Q: The target is an HPr domain-containing protein from Anaerostipes: MCEVQLMLNSIKKVNDFINIIKEYDGDFYIISGSYLLDAASVMDLFSLNLNEPILLAFQIPEQRYEILERLEPFLFSPS

The starting antibody Fv, numbered sequentially along each chain, is: VH: EVQLVQSGAEVKKPGSSVKVSCKASGGTFTDYDISWVRQAPGQGLEWMGVIDPEDGKTNYAQKFQGRVTITADESTSTAYMELSSLRSEDTAVYYCAREDKDTYELDYWGQGTLVTVSS VL: NFMLTQPHSVSESPGKTVTISCTRSSGNIGAAPIQWYQQRPGSAPTTVIYEFTKRPSGVPDRFSGSIDSSSNSASLTISGLKTEDEADYYCQSVRARVKALVFGGGTKLTVL

This is the structural model for those sequences.
């Protein structure tokens, strides 16, 4: 299971993110407390406080770093 | 034990081609990619390209595009790298290395093949 | 495309600790794996660290790897430095979408 923190703090980022993950054959989840939300669902994403980092989880063999490379614009980088 | 054994040293003239072999043993040949990396005397490591032996798909560094051809023969568990239009600056030790498909680590390396290009 | 920059050389006395840096020129250091290779003269490289921090079997625990997002760099740290650690060290990452490996320029470690 690959887990990464993202910042999706604009409508453009949400749309770009969803378009990327939909290209892959596998499940993408947002971990929120004890719940798993569908990361490809616009409704689920906008139910979150997107001004805070969110935790993405996925497991797609041999494509992990390819996906992370494409998600780089959304990675949360604390300063 | 995983081993990568390369063909012997070569001396070549400018403008010719060289083909280096890399025979893998002790593992499943198609479970890993094979990368080729060269090192000129006193210089660092330079990635040349990679092959997935399962489907034959390759990718080459831009510097070598058009001059390098990497192939694999599953039946003999052997990869090959051919470099054409040789120049003196191609004098180097050429390595093959087994590449993990998840991490891109080069976990086992061949012993290296010295290719000398001189007139 | 990105480059990995390493110092050309570092030196330190036996028993001390040395750190070798690997700075990524663009994009996040943690977005692609970082491996570290040791190369002794006349020999092929061998892995001392893979995936940022992991040691292959047989590599002593005095070798450690880390990353630092604020400097956009990875580091190889060798504690309890021994004369046999004198070698060239290379970091390596990848442009994963195109499966293109990227090497740092290498660092010569001298143990004085």
């Amino acid at each position: 299971m690959c887990e990464v923190q993202l910042m999706l703090n604009s409508i453009k980022k949400v749309n770009d993110f969803i378009n990327i993950i939909k290209e892959y054959d596998g499940d993408f989840y947002i971990i929120s407390g004890s719940y798993l939300l569908d990361a490809a669902s616009v409704m689920d994403l906008f139910s979150l406080n997107l001004n805070e980092p969110i935790l993405l989880a996925f497991q797609i063999p041999e494509q992990r770093y390819e996906i992370l490379e494409r998600l780089e614009p959304f990675l949360f980088s604390p300063s | 034990e995983v081993q990568l054994v390369q063909s012997g040293a070569e001396v070549k003239k400018p403008g010719s081609s060289v083909k280096v072999s890399c025979k893998a043993s002790g593992g499943t040949f198609t479970d890993y990619d094979i990368s080729w990396v060269r090192q000129a005397p006193g210089q660092g490591l330079e990635w040349m390209g990679v092959i997935d032996p399962e489907d034959g798909k390759t990718n080459y560094a831009q510097k070598f595009q058009g001059r390098v051809t990497i192939t694999a023969d599953e039946s003999t568990s052997t990869a090959y790298m051919e470099l054409s239009s040789l120049r003196s600056e191609d004098t180097a030790v050429y390595y093959c290395a087994r590449e993990d498909k998840d991490t891109y680590e080069l976990d086992y390396w061949g012993q290296g093949t010295l290719v000398t290009v001189s007139s | 495309n990105f480059m990995l920059t390493q110092p050309h050389s570092v030196s330190e006395s036996p028993g001390k600790t040395v750190t070798i840096s690997c700075t990524r020129s663009s994009g996040n250091i943690g977005a692609a794996p970082i491996q570290w290779y040791q190369q002794r003269p006349g020999s092929a490289p061998t892995t001392v660290i893979y995936e940022f921090t992991k040691r292959p079997s047989g590599v002593p625990d005095r070798f450690s790897g880390s990353i630092d997002s604020s400097s956009n760099s990875a580091s190889l740290t060798i504690s309890g430095l021994k004369t046999e650690d004198e070698a060239d060290y290379y970091c390596q990452s990848v442009r994963a979408r195109v499966k293109a490996l990227v090497f740092g320029g290498g660092t010569k470690l001298t143990v004085l």

A: All structures and binding outcomes here are computed predictions rather than measurements.

Q: What does light-chain E51L do in the first round?

A: Its predicted effect is strongly negative. Glu51, in CDR-L2, forms a salt bridge with target Arg64 and a hydrogen bond to target Tyr65. Leucine can supply neither, which may be why the variant has no reliable modelled pose.

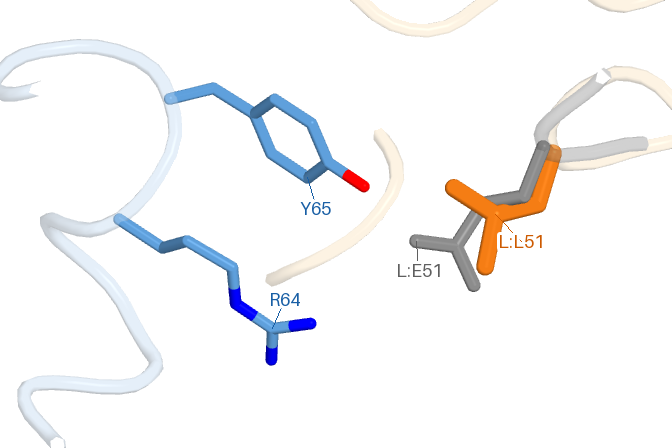
Light-chain E51L is shown with target Arg64 and Tyr65, the old side chain in gray, the new in orange and target residues in blue. Dashes in these pictures mark polar contacts in a single prediction; only those that persist from model to model count as bonds in the text.

Q: What about heavy-chain Y104L?

A: The predicted effect is neutral, so the start remains the baseline. Leucine rests against target Tyr65 as this CDR-H3 tyrosine does, suggesting that the contact needs no aromatic ring.

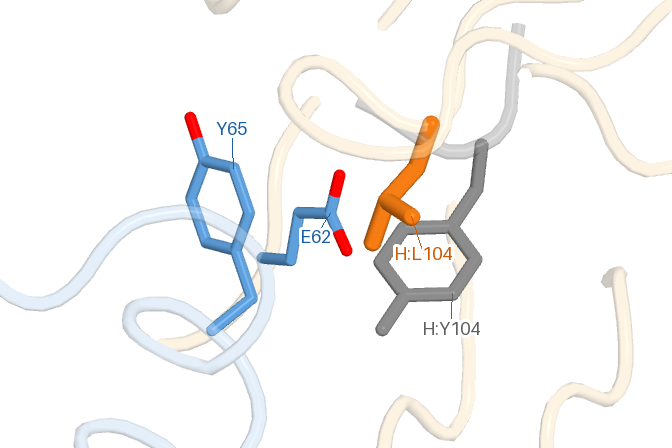
Heavy-chain Y104L is shown with target Glu62 and Tyr65.

Q: And light-chain E51D with R97K?

A: The prediction is strongly negative, with no dependable pose. Both charges are preserved, but the shorter aspartate may not reach target Arg64. Lysine may also fit poorly where Arg97, in CDR-L3, lies along target Glu66, Glu69 and Arg70. Either substitution could be responsible.

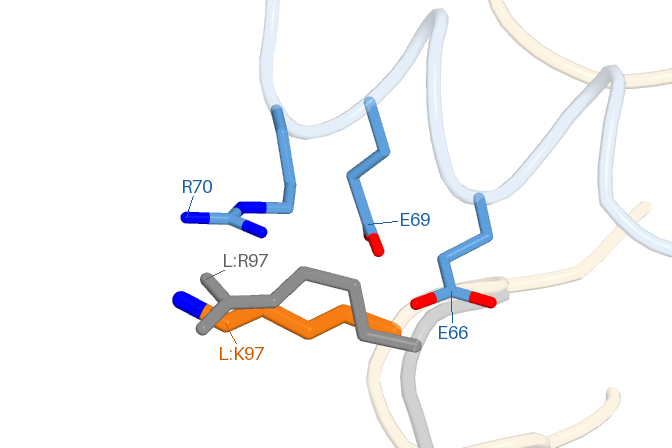
Light-chain R97K is shown with target Glu66, Glu69 and Arg70.

Q: How do light-chain F52Y and A96I fare?

A: They have a large negative predicted effect, and the pose becomes uncertain. In the baseline, Phe52 in CDR-L2 only grazes target Tyr65, whereas Ala96 in CDR-L3 nestles against target Tyr65 and Glu66, its backbone hydrogen-bonded to Glu69. Isoleucine might crowd that spot, though the pair does not isolate it.

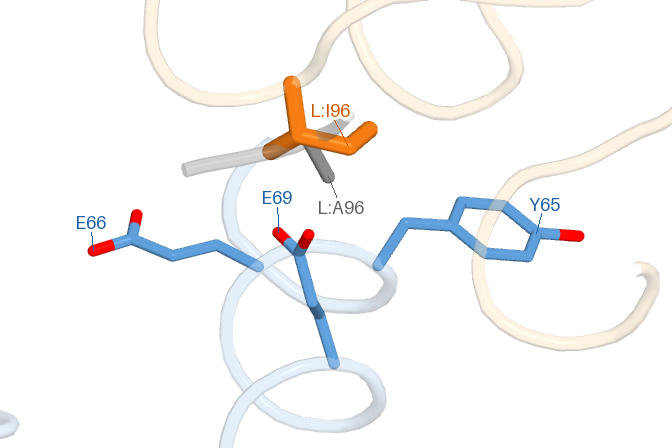
Light-chain A96I is shown with target Tyr65, Glu66 and Glu69.

Q: What comes of light-chain A32V?

A: It is predicted to be neutral and is not kept. This CDR-L1 alanine skims target Tyr65, while valine leans on target Glu69. Light-chain Ala96 also gains packing against Glu69 as Arg97 loses it, so contact seems mostly redistributed.

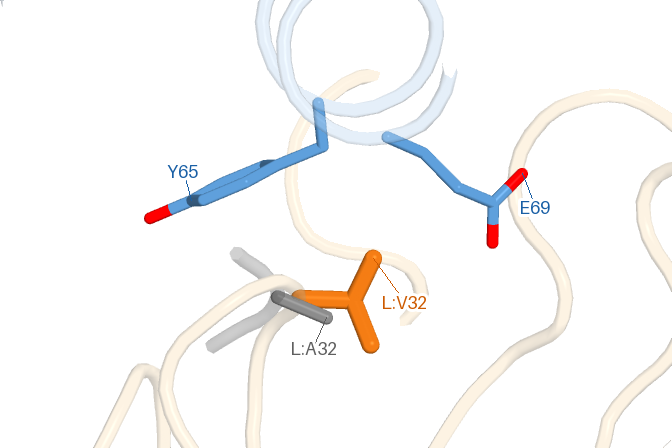
Light-chain A32V is shown with target Tyr65 and Glu69.

Q: And light-chain R95N with A96S?

A: The predicted effect is sharply negative, leaving no trustworthy pose. Arg95 has only marginal contact with target Glu69, but removing it takes a positive charge from beside an acidic surface. Serine puts a polar hydroxyl into Ala96's close packing. Either might matter.

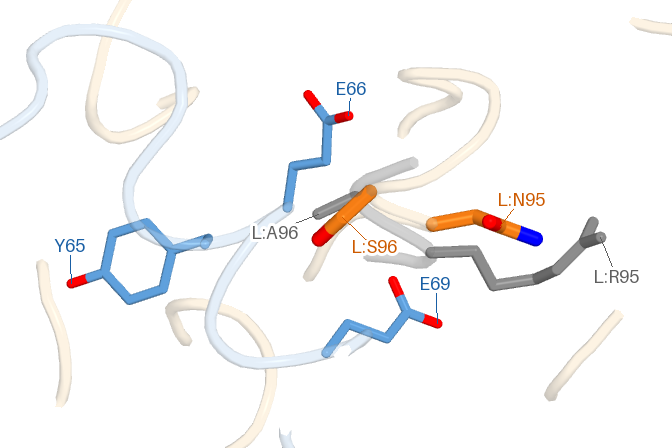
Light-chain R95N and A96S are shown with target Tyr65, Glu66 and Glu69.

Q: What happens with heavy-chain K101H and light-chain P33V?

A: The prediction is neutral, and the baseline stands. In CDR-H3, histidine keeps lysine's packing against target Glu62 and adds a hydrogen bond. In CDR-L1, valine meets target Tyr65 as proline does. Light-chain Asn28 also reaches target Leu75, and light-chain Arg97 gains a salt bridge to target Glu69, yet these additions bring no clear benefit.

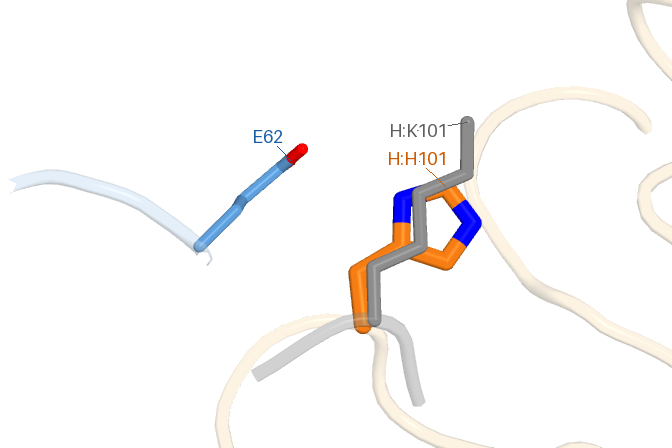
Heavy-chain K101H is shown with target Glu62.

Q: What about light-chain E51Q and A96K?

A: Their predicted effect is strongly negative, and the antibody cannot be placed reliably. Glutamine lacks the charge for the salt bridge to target Arg64. Lysine might seem suited to target Glu66 and Glu69, but may be too long for alanine's space.

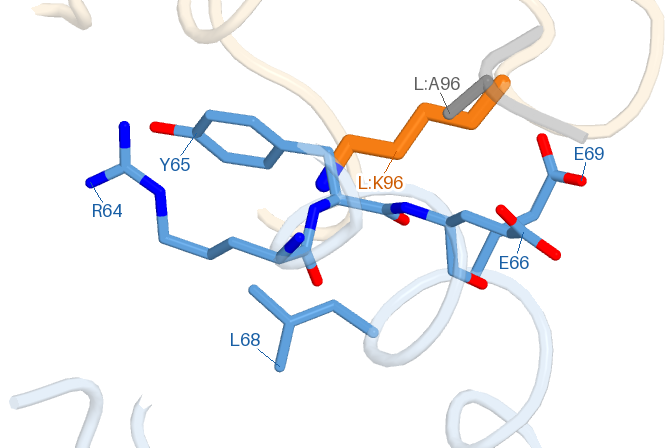
Light-chain A96K is overlaid on the earlier design's pose, with target Arg64, Tyr65, Glu66, Leu68 and Glu69.

Q: How does the round with light-chain G27H and A31V go?

A: The predicted effect is positive, and both enter the baseline. The original CDR-L1 residues only brush the target. Now His27 hydrogen-bonds to target Glu72, and both new side chains pack against it. Fuller contact with this helix residue plausibly helps, though neither substitution can be credited alone.

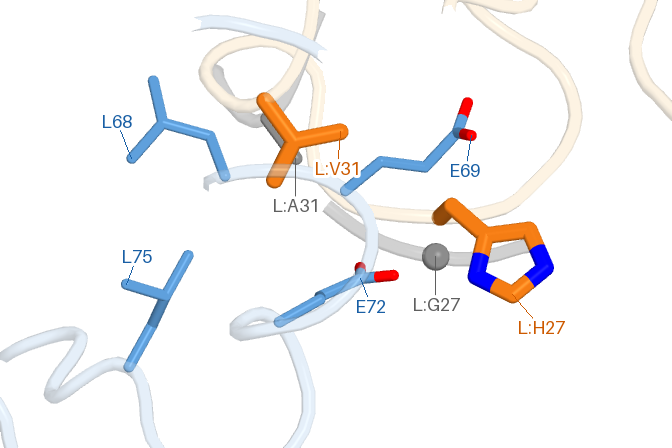
Light-chain G27H and A31V are shown with target Leu68, Glu69, Glu72 and Leu75.

Q: And heavy-chain D102E with Y104D?

A: This pair is strongly negative in the prediction, with no settled pose. Asp102 hydrogen-bonds to the backbone of target Glu62, a geometry that longer glutamate may upset. Y104D replaces the ring against target Tyr65 with a small acid, which nearby target glutamates may repel.

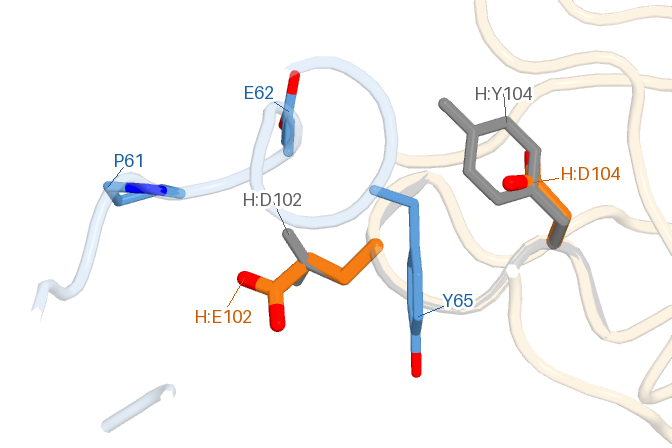
Heavy-chain D102E and Y104D are overlaid on the earlier design's pose, with target Pro61, Glu62 and Tyr65.

Q: What does light-chain P33G do?

A: Its predicted effect is negative, so proline stays. Glycine gives up most of the packing against target Tyr65 and probably loosens the loop. New salt bridges, from heavy-chain Asp102 to target Arg64 and light-chain Arg97 to target Glu69, do not compensate.

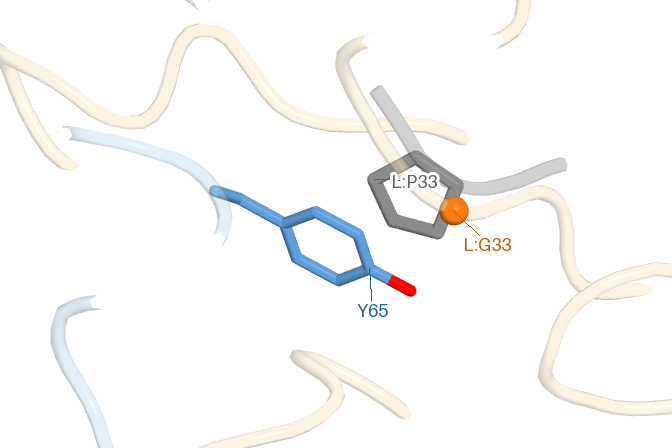
Light-chain P33G is shown with target Tyr65.

Q: What about heavy-chain K101R with light-chain G30I?

A: Together they have a positive predicted effect and are carried forward. Arginine lies against target Glu62 as lysine does. In CDR-L1, where glycine has no lasting contact, Ile30 reaches target Leu75, and neighboring Val31 gains packing against target Glu69. The hydrophobic contact with Leu75 is a plausible cause, but arginine may contribute.

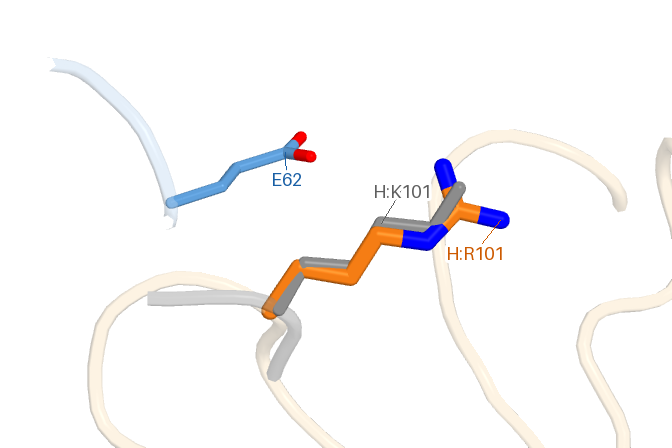
Heavy-chain K101R is shown with target Glu62.

Q: And light-chain A32G?

A: The predicted effect is positive, and Gly32 joins the baseline. Like alanine, it hardly meets target Tyr65, although light-chain Glu51 now packs against that ring. The contacts do not really explain the gain, and valine's earlier neutral result argues against a simple size rule.

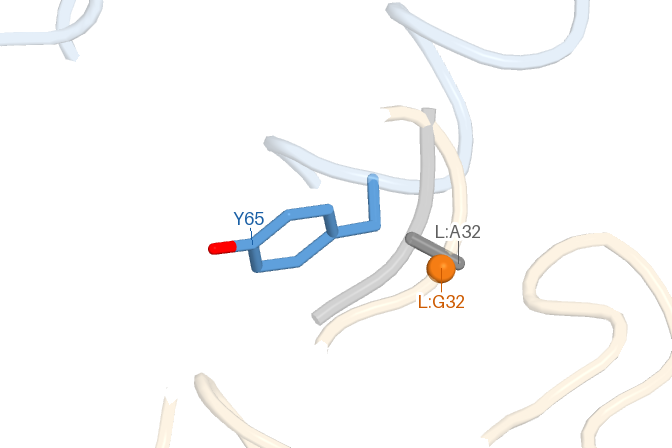
Light-chain A32G is shown with target Tyr65.

Q: How do light-chain V31L and P33V compare?

A: Their predicted effect is strongly negative. Leu31 keeps target Leu68 and Glu72 but trades Glu69 for Leu75, while Val33 still meets target Tyr65. Light-chain Asn28 loses its backbone hydrogen bond and packing with Glu72, and light-chain Glu51 its packing with Tyr65. Since P33V appears in an earlier neutral pair, the bulkier leucine is the likelier cause, though this is unproven.

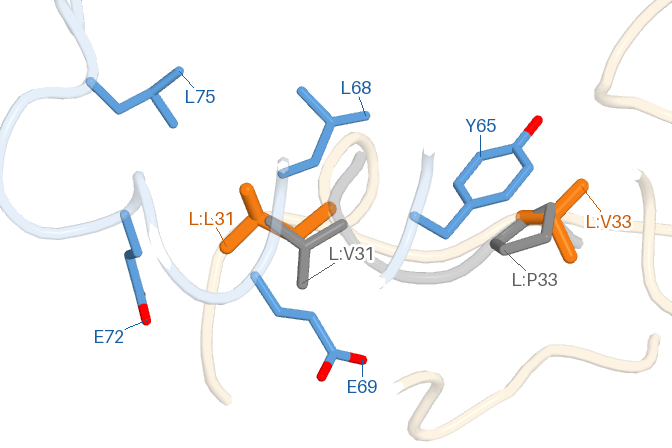
Light-chain V31L and P33V are shown with target Tyr65, Leu68, Glu69, Glu72 and Leu75.

Q: What follows from light-chain G32T and A96V?

A: A large negative effect is predicted. Thr32 only grazes target Tyr65 and Glu69. Val96 contacts target Tyr65 and Glu66, but both it and light-chain Arg97 lose their backbone hydrogen bonds to Glu69. Light-chain Lys54 also comes near the similarly charged target Arg64. The added bulk may push CDR-L3 off the helix.

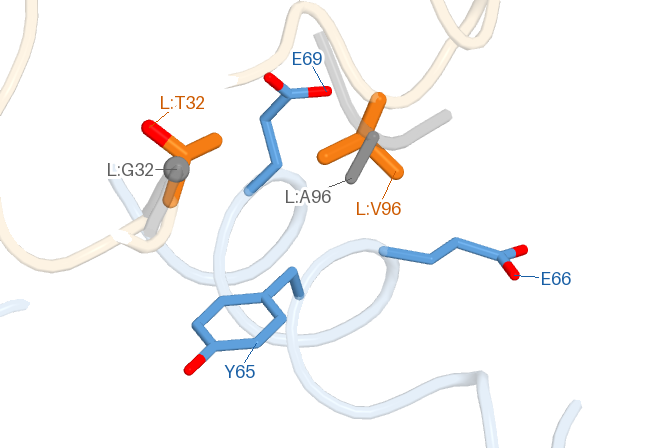
Light-chain G32T and A96V are shown with target Tyr65, Glu66 and Glu69.

Q: And light-chain V94R with R97H?

A: The prediction is strongly negative. Arg94 loses valine's faint contact with target Glu69, while His97 keeps arginine's packing and backbone bond and adds a hydrogen bond to Glu69. Light-chain Lys54 again approaches target Arg64, which may be repulsive, but the contacts do little to explain so large a drop.

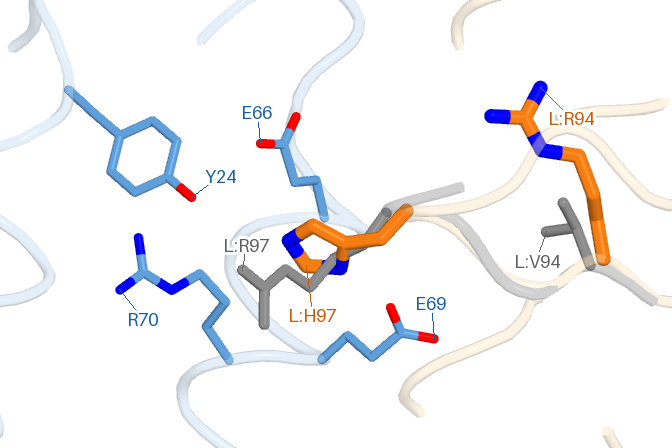
Light-chain V94R and R97H are shown with target Tyr24, Glu66, Glu69 and Arg70.

Q: What about light-chain N28H and P33F?

A: The predicted effect is strongly negative, with no credible pose. In the baseline, Asn28 sits against target Glu72 and Leu75, its backbone bonded to Glu72, and Pro33 sits against target Tyr65. Larger aromatic side chains may not fit at one or both sites.

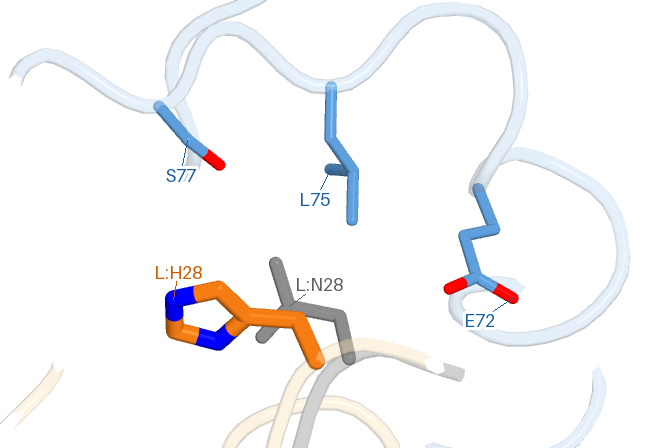
Light-chain N28H is overlaid on the earlier design's pose, with target Glu72, Leu75 and Ser77.

Q: Which design is best overall?

A: The baseline carrying heavy-chain K101R and light-chain G27H, G30I, A31V and A32G. Their combined predicted effect is strongly positive relative to the start, and the interface is modelled with confidence. Its sequence is: VH: EVQLVQSGAEVKKPGSSVKVSCKASGGTFTDYDISWVRQAPGQGLEWMGVIDPEDGKTNYAQKFQGRVTITADESTSTAYMELSSLRSEDTAVYYCAREDRDTYELDYWGQGTLVTVSS VL: NFMLTQPHSVSESPGKTVTISCTRSSHNIIVGPIQWYQQRPGSAPTTVIYEFTKRPSGVPDRFSGSIDSSSNSASLTISGLKTEDEADYYCQSVRARVKALVFGGGTKLTVL

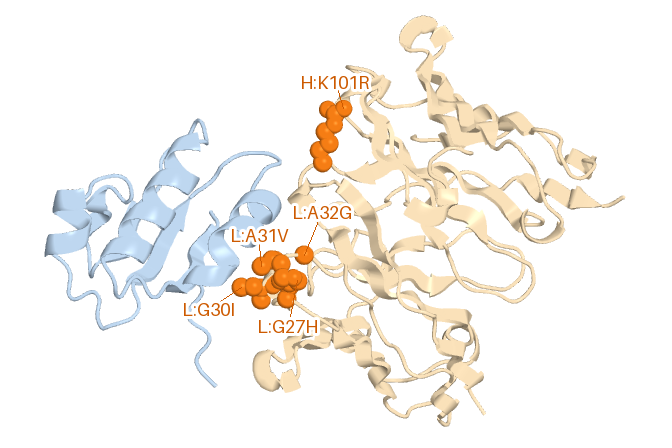
The whole complex shows the target in pale blue and the antibody in pale orange, with side chains that differ from the start as orange spheres.

Q: What does this target want from a binder?

A: The predictions favor a close fit along its acidic helix. On the light chain, that means glutamate at 51 for target Arg64 and Tyr65, with Pro33 and Phe52 against Tyr65 and glycine at 32. Small Ala96 and its neighbor Arg97 offer their backbones to target Glu69. His27 and the Asn28 backbone hydrogen-bond to target Glu72, while nonpolar Ile30 and Val31 cover target Leu75 and Leu68.

On the heavy chain, they favor Arg101 and Asp102 against target Glu62, and a side chain at 104 that can pack against Tyr65, such as tyrosine or leucine.

They disfavor leucine at light-chain 51 and glycine at 33. On the evidence of paired substitutions only, they also caution against other replacements of light-chain Glu51, replacing Ala96 or Arg97, extra bulk at light-chain 28, 31 or 33, and an acid at heavy-chain 104. Added contacts alone do not ensure better predicted binding.